Interviewer: The target is an anti-sigma regulatory factor (Ser/Thr protein kinase) from Streptosporangium: MYEATIPARPEMVETVQNWARNLALAAHLNLADAVQQVAAALTEDAVRRNQPTATVTVQMTLWETGLRLEVRDPGENDQVESEGVAVVSRLARAFGTSKNRSGHLAWAEIGTEPDTH

The starting nanobody, numbered sequentially, is: QLQLVESGGGLVQAGGSMRLSCAASGSISNDEMGWHRQAPGKQRELVAAIAYEVTLYDDSVKGRFTISRDNTKNTVYLQMNSLKVEDTAVYYCARLITGPGLEPYWGQGTQVTVSS

Structure prediction before any mutation:
């Protein structure tokens, strides 16, 4: 599992999507475009919910069949709607969000279908 | 063409510290840079990456290793603290793949050996 801590700044979207794409290229070449787009969508939503001084945590896990991305942020402006859901729902095989007093989590799993035995 | 030269490796006792350096022949200020390692009989793995002022770490090194960059010297560093025998590997500096048409660019590697 890989983890980054970034400021909630618009330029970090490009950084996160590039890291996610690079990890996917190493293991799952055909997933790289989808992983890049999902990473951008989740990170953009996190950036929009917060002031630039807030901290966003990104976790990426490589699996045999794909990649899981998790984006956590304080959710300082909870009136901002998530705009990435349409992209994520089209490209991820599974995704979810949760909120609590500690902040906001958004996650997605991108991958090929599990091997049939 | 970019050249990356790693240095600073060697033998160190477990619990010790070491700093690796990666000197680049040209500007790396706009690049995503990383340190990878390869232990005997294992595949090369990403250890840490840096872009601008932000960093990415593998779980096994988080809190012990720190990647940093000095753009005025075109140099990337890996500060390694609380070293473990499992950290024994050849460490490679790399420019990470970003965007279409870019290829990974690797240094020659520097050996780090951690003794118990």

Designer: Every structure and outcome here is a computed prediction, with nothing measured in a lab.

Interviewer: A51G changes CDR2's Ala51, which grazes target Thr15 and Trp19. Is this mutant a tighter or looser binder than the starting template?

Designer: Much looser, by prediction, and it cannot be placed reliably. Glycine may make this stretch too flexible.

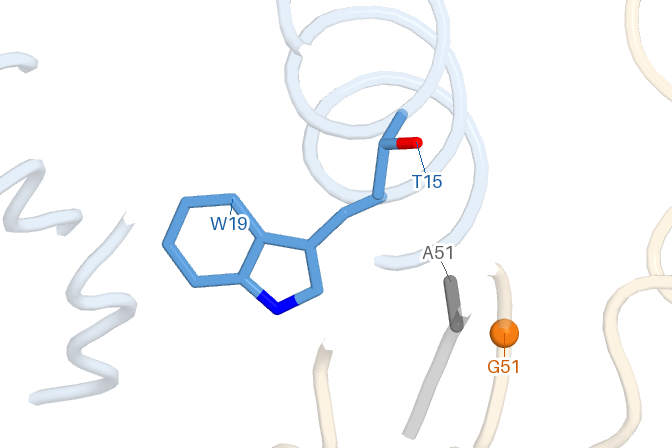
A51G beside target Thr15 and Trp19, with the old side chain gray, the new orange and target residues blue. Only one of the repeated predictions is pictured each time, with dashes for its possible hydrogen bonds; the text counts only contacts that most of the models share.

Interviewer: V54Q replaces CDR2's Val54, which nestles against target Ile6, Met12 and Trp19. Should it keep, gain or lose binding?

Designer: It is expected to lose a great deal, and no dependable pose emerges. A polar amide probably suits this hydrophobic patch poorly.

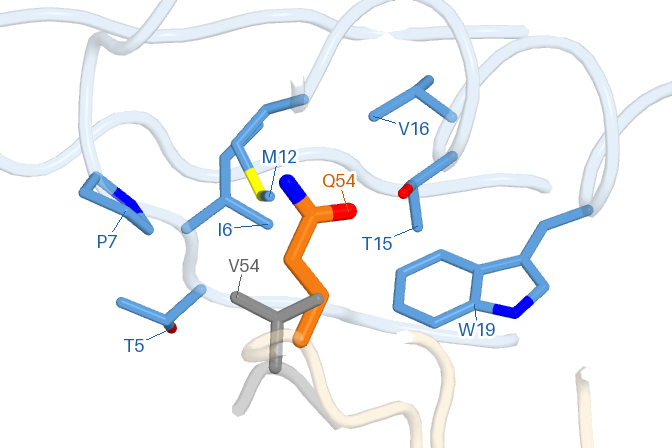
V54Q overlaid on the template's pose, near target Ile6, Met12 and Trp19.

Interviewer: CDR1's Glu32 hydrogen-bonds to target Asn18 and Trp19, and CDR2's Asp58 rests on target Tyr2. Does E32L with D58Y hurt binding?

Designer: No, predicted binding is essentially unchanged, so the template stays. Leu32 lies against the same two residues, Tyr58 adds target Met1, and binder Ile97 meets target Leu25. New packing may offset the lost hydrogen bonds.

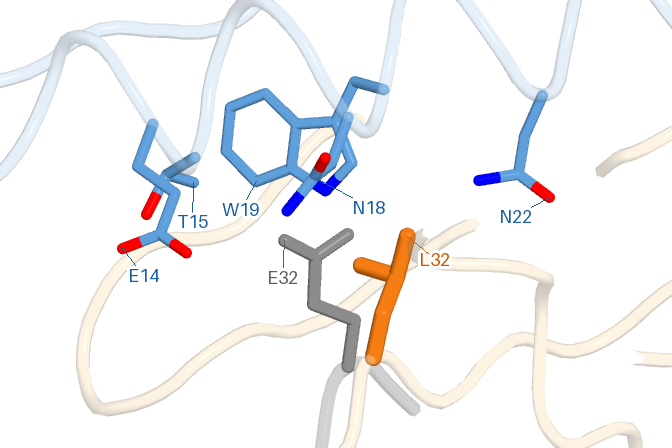
E32L beside target Asn18 and Trp19.

Interviewer: I97A shortens CDR3's Ile97, which just brushes target Asn22. Does this mutant bind less or more avidly?

Designer: Far more avidly in the model, and it becomes the template. Ala97 hydrogen-bonds to Asn22 through the backbone, while binder Pro100 gains target Arg21 and binder Thr98 eases off target Asn18. The smaller side chain may let CDR3 settle against the target's helix.

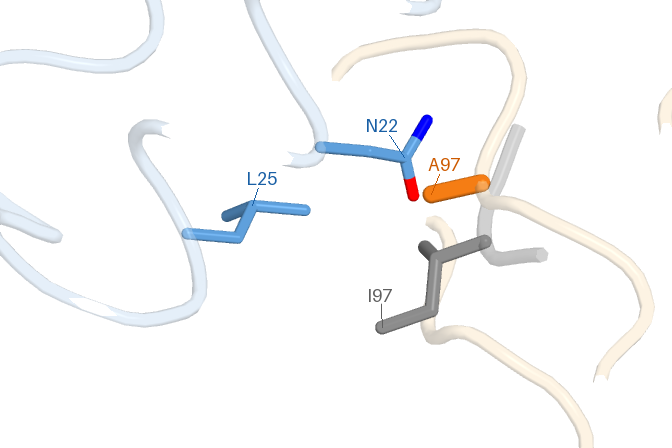
I97A beside target Asn22 and Leu25.

Interviewer: V54T puts a hydroxyl where valine meets target Ile6, Met12 and Trp19. Would the binder lose grip?

Designer: Yes, its predicted grip loosens sharply. Thr54 loses Ile6, and binder Pro100 loses target Arg21. Threonine is close to valine in shape, so polarity is the likely problem.

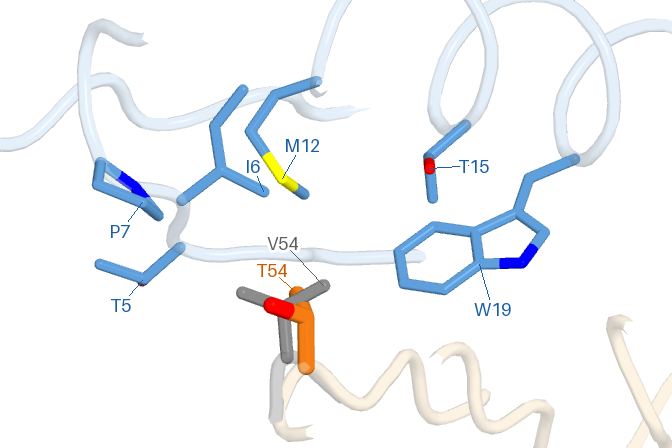
V54T beside target Ile6, Met12 and Trp19.

Interviewer: V54F with P100W enlarges that valine and the CDR3 proline resting on target Arg21. Tighter or looser?

Designer: Far looser, as computed. Phe54 keeps target Ile6 and Met12 but trades Trp19 for Pro7, and Trp100 finds no lasting partner. Either ring could be too bulky.

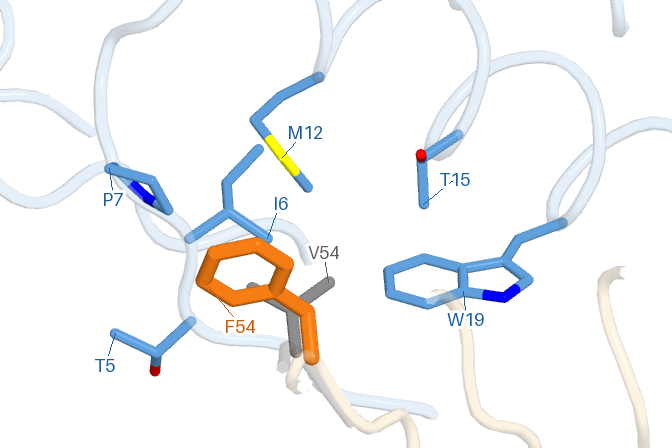
V54F beside target Ile6, Pro7, Met12 and Trp19.

Interviewer: In CDR3, Thr98 skims target Asn18 and Pro100 meets target Arg21. Is T98L with P100H expected to keep, gain or lose binding?

Designer: To lose it, the prediction says. Leu98 still only skims Asn18, while His100 hydrogen-bonds to target Asp33. That bond may not repay the loss of proline's packing and rigidity, though either mutation could be responsible.

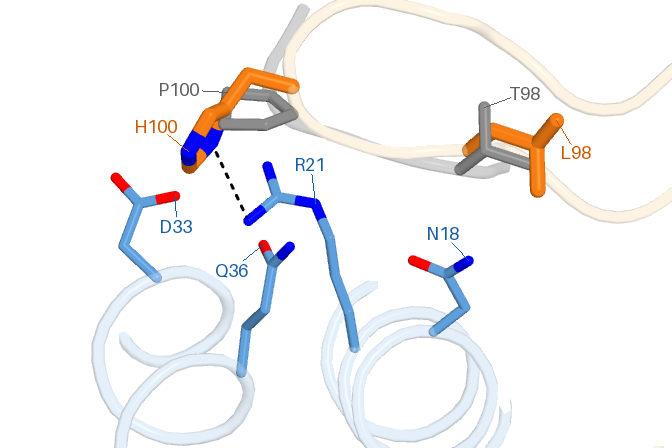
T98L and P100H with target Asn18, Arg21, Asp33 and Gln36.

Interviewer: Binder Glu32 now lies against and hydrogen-bonds to target Asn18, which Thr98 skims. Does shortening both, with E32D and T98S, hurt?

Designer: No, it is predicted to help, and both join the template. Asp32 hydrogen-bonds to target Trp19, while Ser98 stays marginal. The shorter acid may fit better, but neither mutation is tried alone.

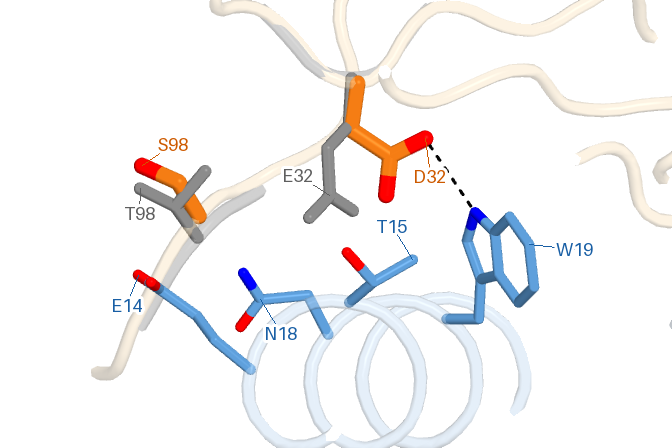
E32D and T98S beside target Asn18 and Trp19.

Interviewer: CDR3's Leu96 leans on target Asn22, and Ser98 grazes target Asn18. Does L96N with S98H bind less or more avidly?

Designer: Far less avidly, by prediction, with no trustworthy pose. Losing leucine's packing is one plausible cause, and crowding by histidine another.

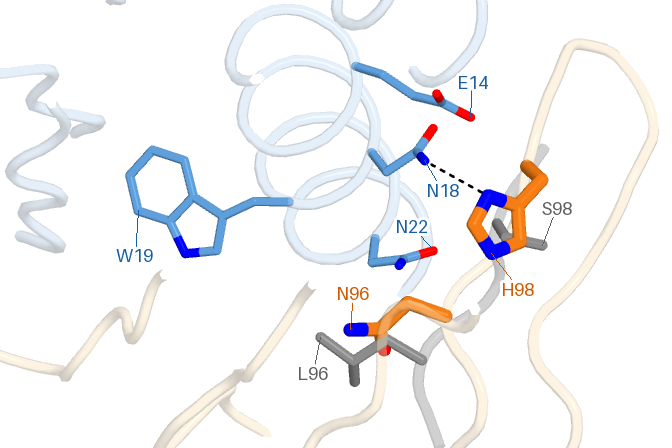
L96N and S98H near target Asn18, Trp19 and Asn22.

Interviewer: CDR2's Thr55 lightly touches target Glu3, Ala4, Thr5 and Trp19. Would T55A, together with L96V at the Asn22 contact, loosen the grip?

Designer: Yes, greatly, in the model. Ala55 brushes only Thr5, while Val96 meets target Asn18 as well as Asn22. These contacts don't readily explain so large a loss.

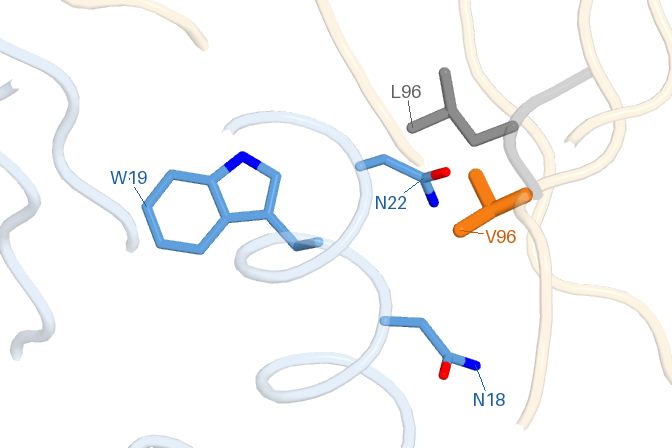
L96V beside target Asn18, Trp19 and Asn22.

Interviewer: D32L replaces the aspartate that hydrogen-bonds to target Trp19. Tighter or looser than the template?

Designer: Much looser, as modelled, with no reliable placement. The lost bond may matter. Leucine is tolerated in the earlier mutant, but there it replaces glutamate, comes with D58Y and has a different CDR3, so context probably counts.

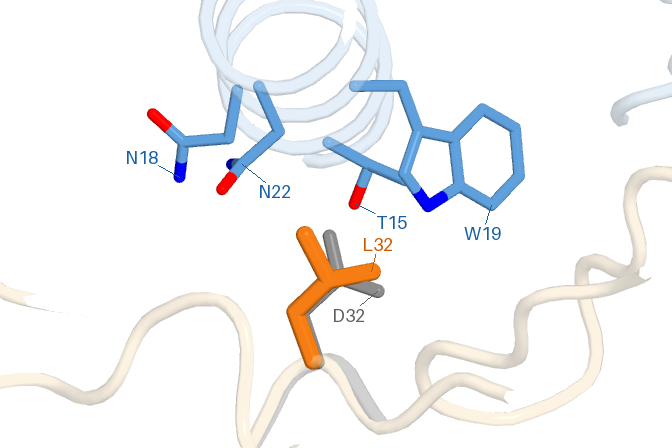
D32L overlaid on the template's pose, near target Asn18 and Trp19.

Interviewer: CDR2's Glu53 and CDR3's Leu102 only just reach target Arg9 and Leu25, respectively. Should E53D with L102D keep, gain or lose binding?

Designer: It is expected to gain, and both mutations are carried forward. Neither aspartate holds a steady target contact, so the contacts leave the gain unexplained.

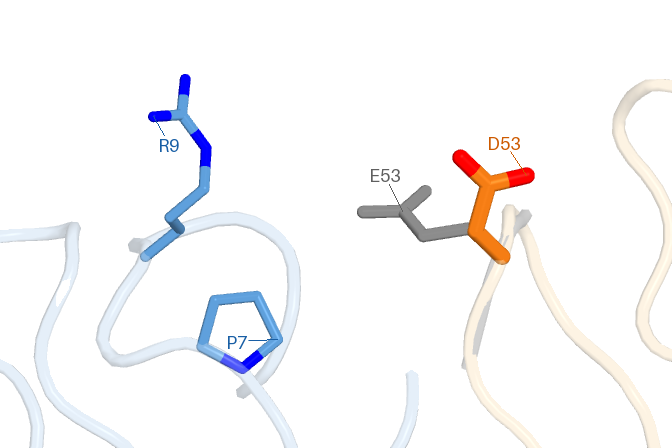
E53D near target Pro7 and Arg9.

Interviewer: V54L with T55I alters the valine on the hydrophobic patch and the threonine skimming the target's first strand. Does that hurt?

Designer: Yes, predicted binding falls steeply, and the pose is uncertain. Leucine is hydrophobic too, so shape may matter at position 54, unless Ile55 causes the loss.

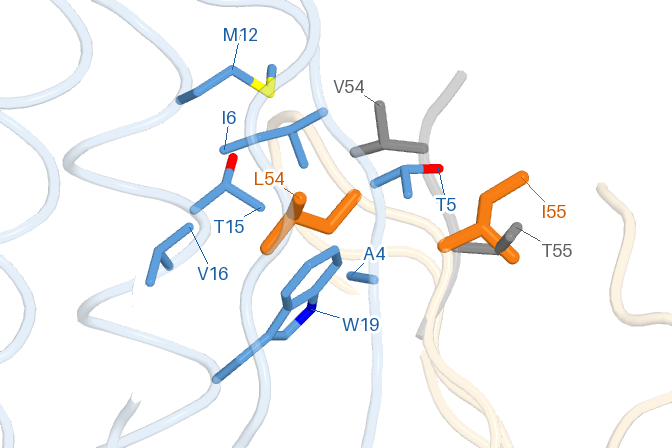
V54L and T55I overlaid on the template's pose, near target Thr5, Ile6, Met12 and Trp19.

Interviewer: V54Q with A97Q replaces that same valine and the alanine with a backbone bond to target Asn22. Less or more avid?

Designer: Far less avid, by prediction, without a convincing pose. V54Q alone is already damaging in the starting design, so this says little about Gln97.

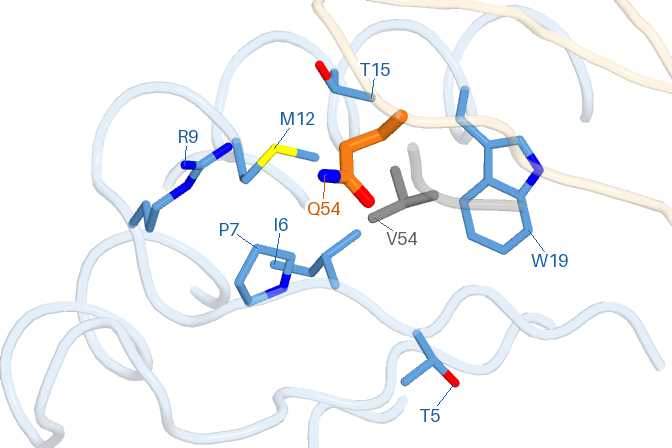
V54Q beside target Ile6, Met12 and Trp19.

Interviewer: CDR2's Tyr52 lies against target Glu11 and Met12. Would Y52K lose grip?

Designer: No, its computed grip stays about the same, and the template is kept. Lys52 makes no persistent contact, while binder Ala51 settles on target Trp19. The tyrosine's packing seems dispensable.

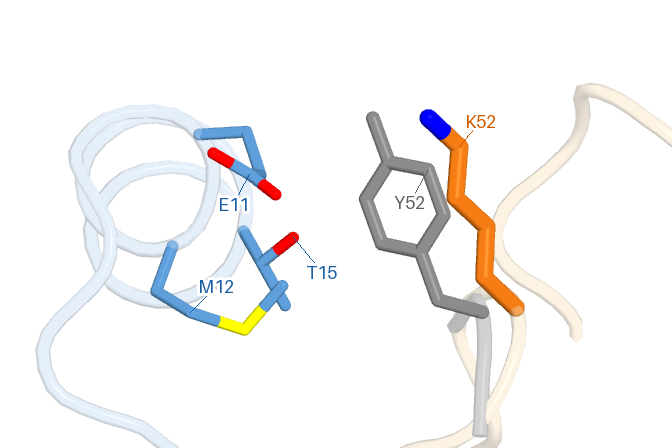
Y52K near target Glu11, Met12 and Thr15.

Interviewer: L96V with A97I changes two CDR3 residues that engage target Asn22. Tighter or looser?

Designer: Far looser, in the prediction. Val96 touches target Asn18, Trp19 and Asn22, and Ile97 keeps the backbone bond, so lost contacts don't explain it. Adjacent beta-branched residues may strain the loop.

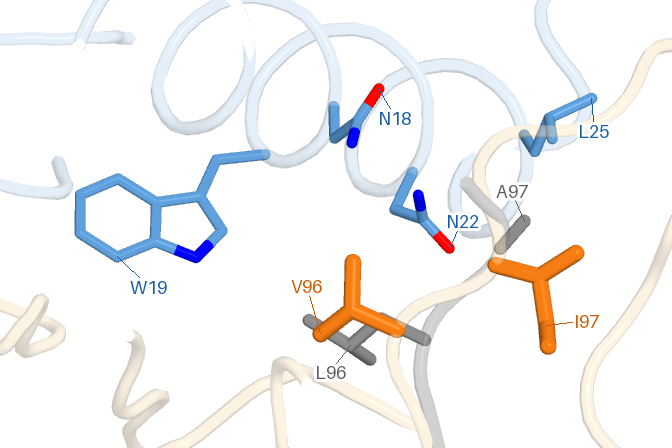
L96V and A97I beside target Asn18, Trp19, Asn22 and Leu25.

Interviewer: Which design ranks best overall?

Designer: The one carrying E32D, E53D, I97A, T98S and L102D, which has a confidently modelled interface and is predicted to bind far better than the start: QLQLVESGGGLVQAGGSMRLSCAASGSISNDDMGWHRQAPGKQRELVAAIAYDVTLYDDSVKGRFTISRDNTKNTVYLQMNSLKVEDTAVYYCARLASGPGDEPYWGQGTQVTVSS

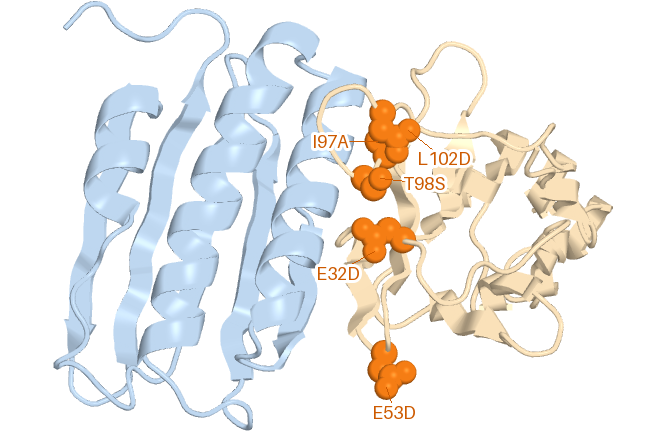
The final complex, with the target pale blue, the binder pale orange and the mutated side chains as orange spheres.

Interviewer: What does this target want from a binder?

Designer: The predictions favor a small hydrophobic valine at binder position 54, against target Ile6, Met12 and Trp19. Along the target's helix, they favor binder Leu96 and a small Ala97 at Asn22, Pro100 against Arg21 and nearby Gln36, and a short acid at 32, paired with Ser98.

At the target's N-terminus, binder Tyr57 and Asp59 make backbone hydrogen bonds with Glu3 and Met1, binder Lys62 forms a salt bridge with Glu3, and binder Leu46 and Leu56 pack around Tyr2. These positions are never varied, so their importance is inferred from contacts.

The predictions disfavor polar residues at binder position 54, glycine at 51, isoleucine at 97 and leucine in place of Asp32. Larger residues at 54 and replacements at 55, 96 or 100 also look risky, though that evidence comes only from paired mutations.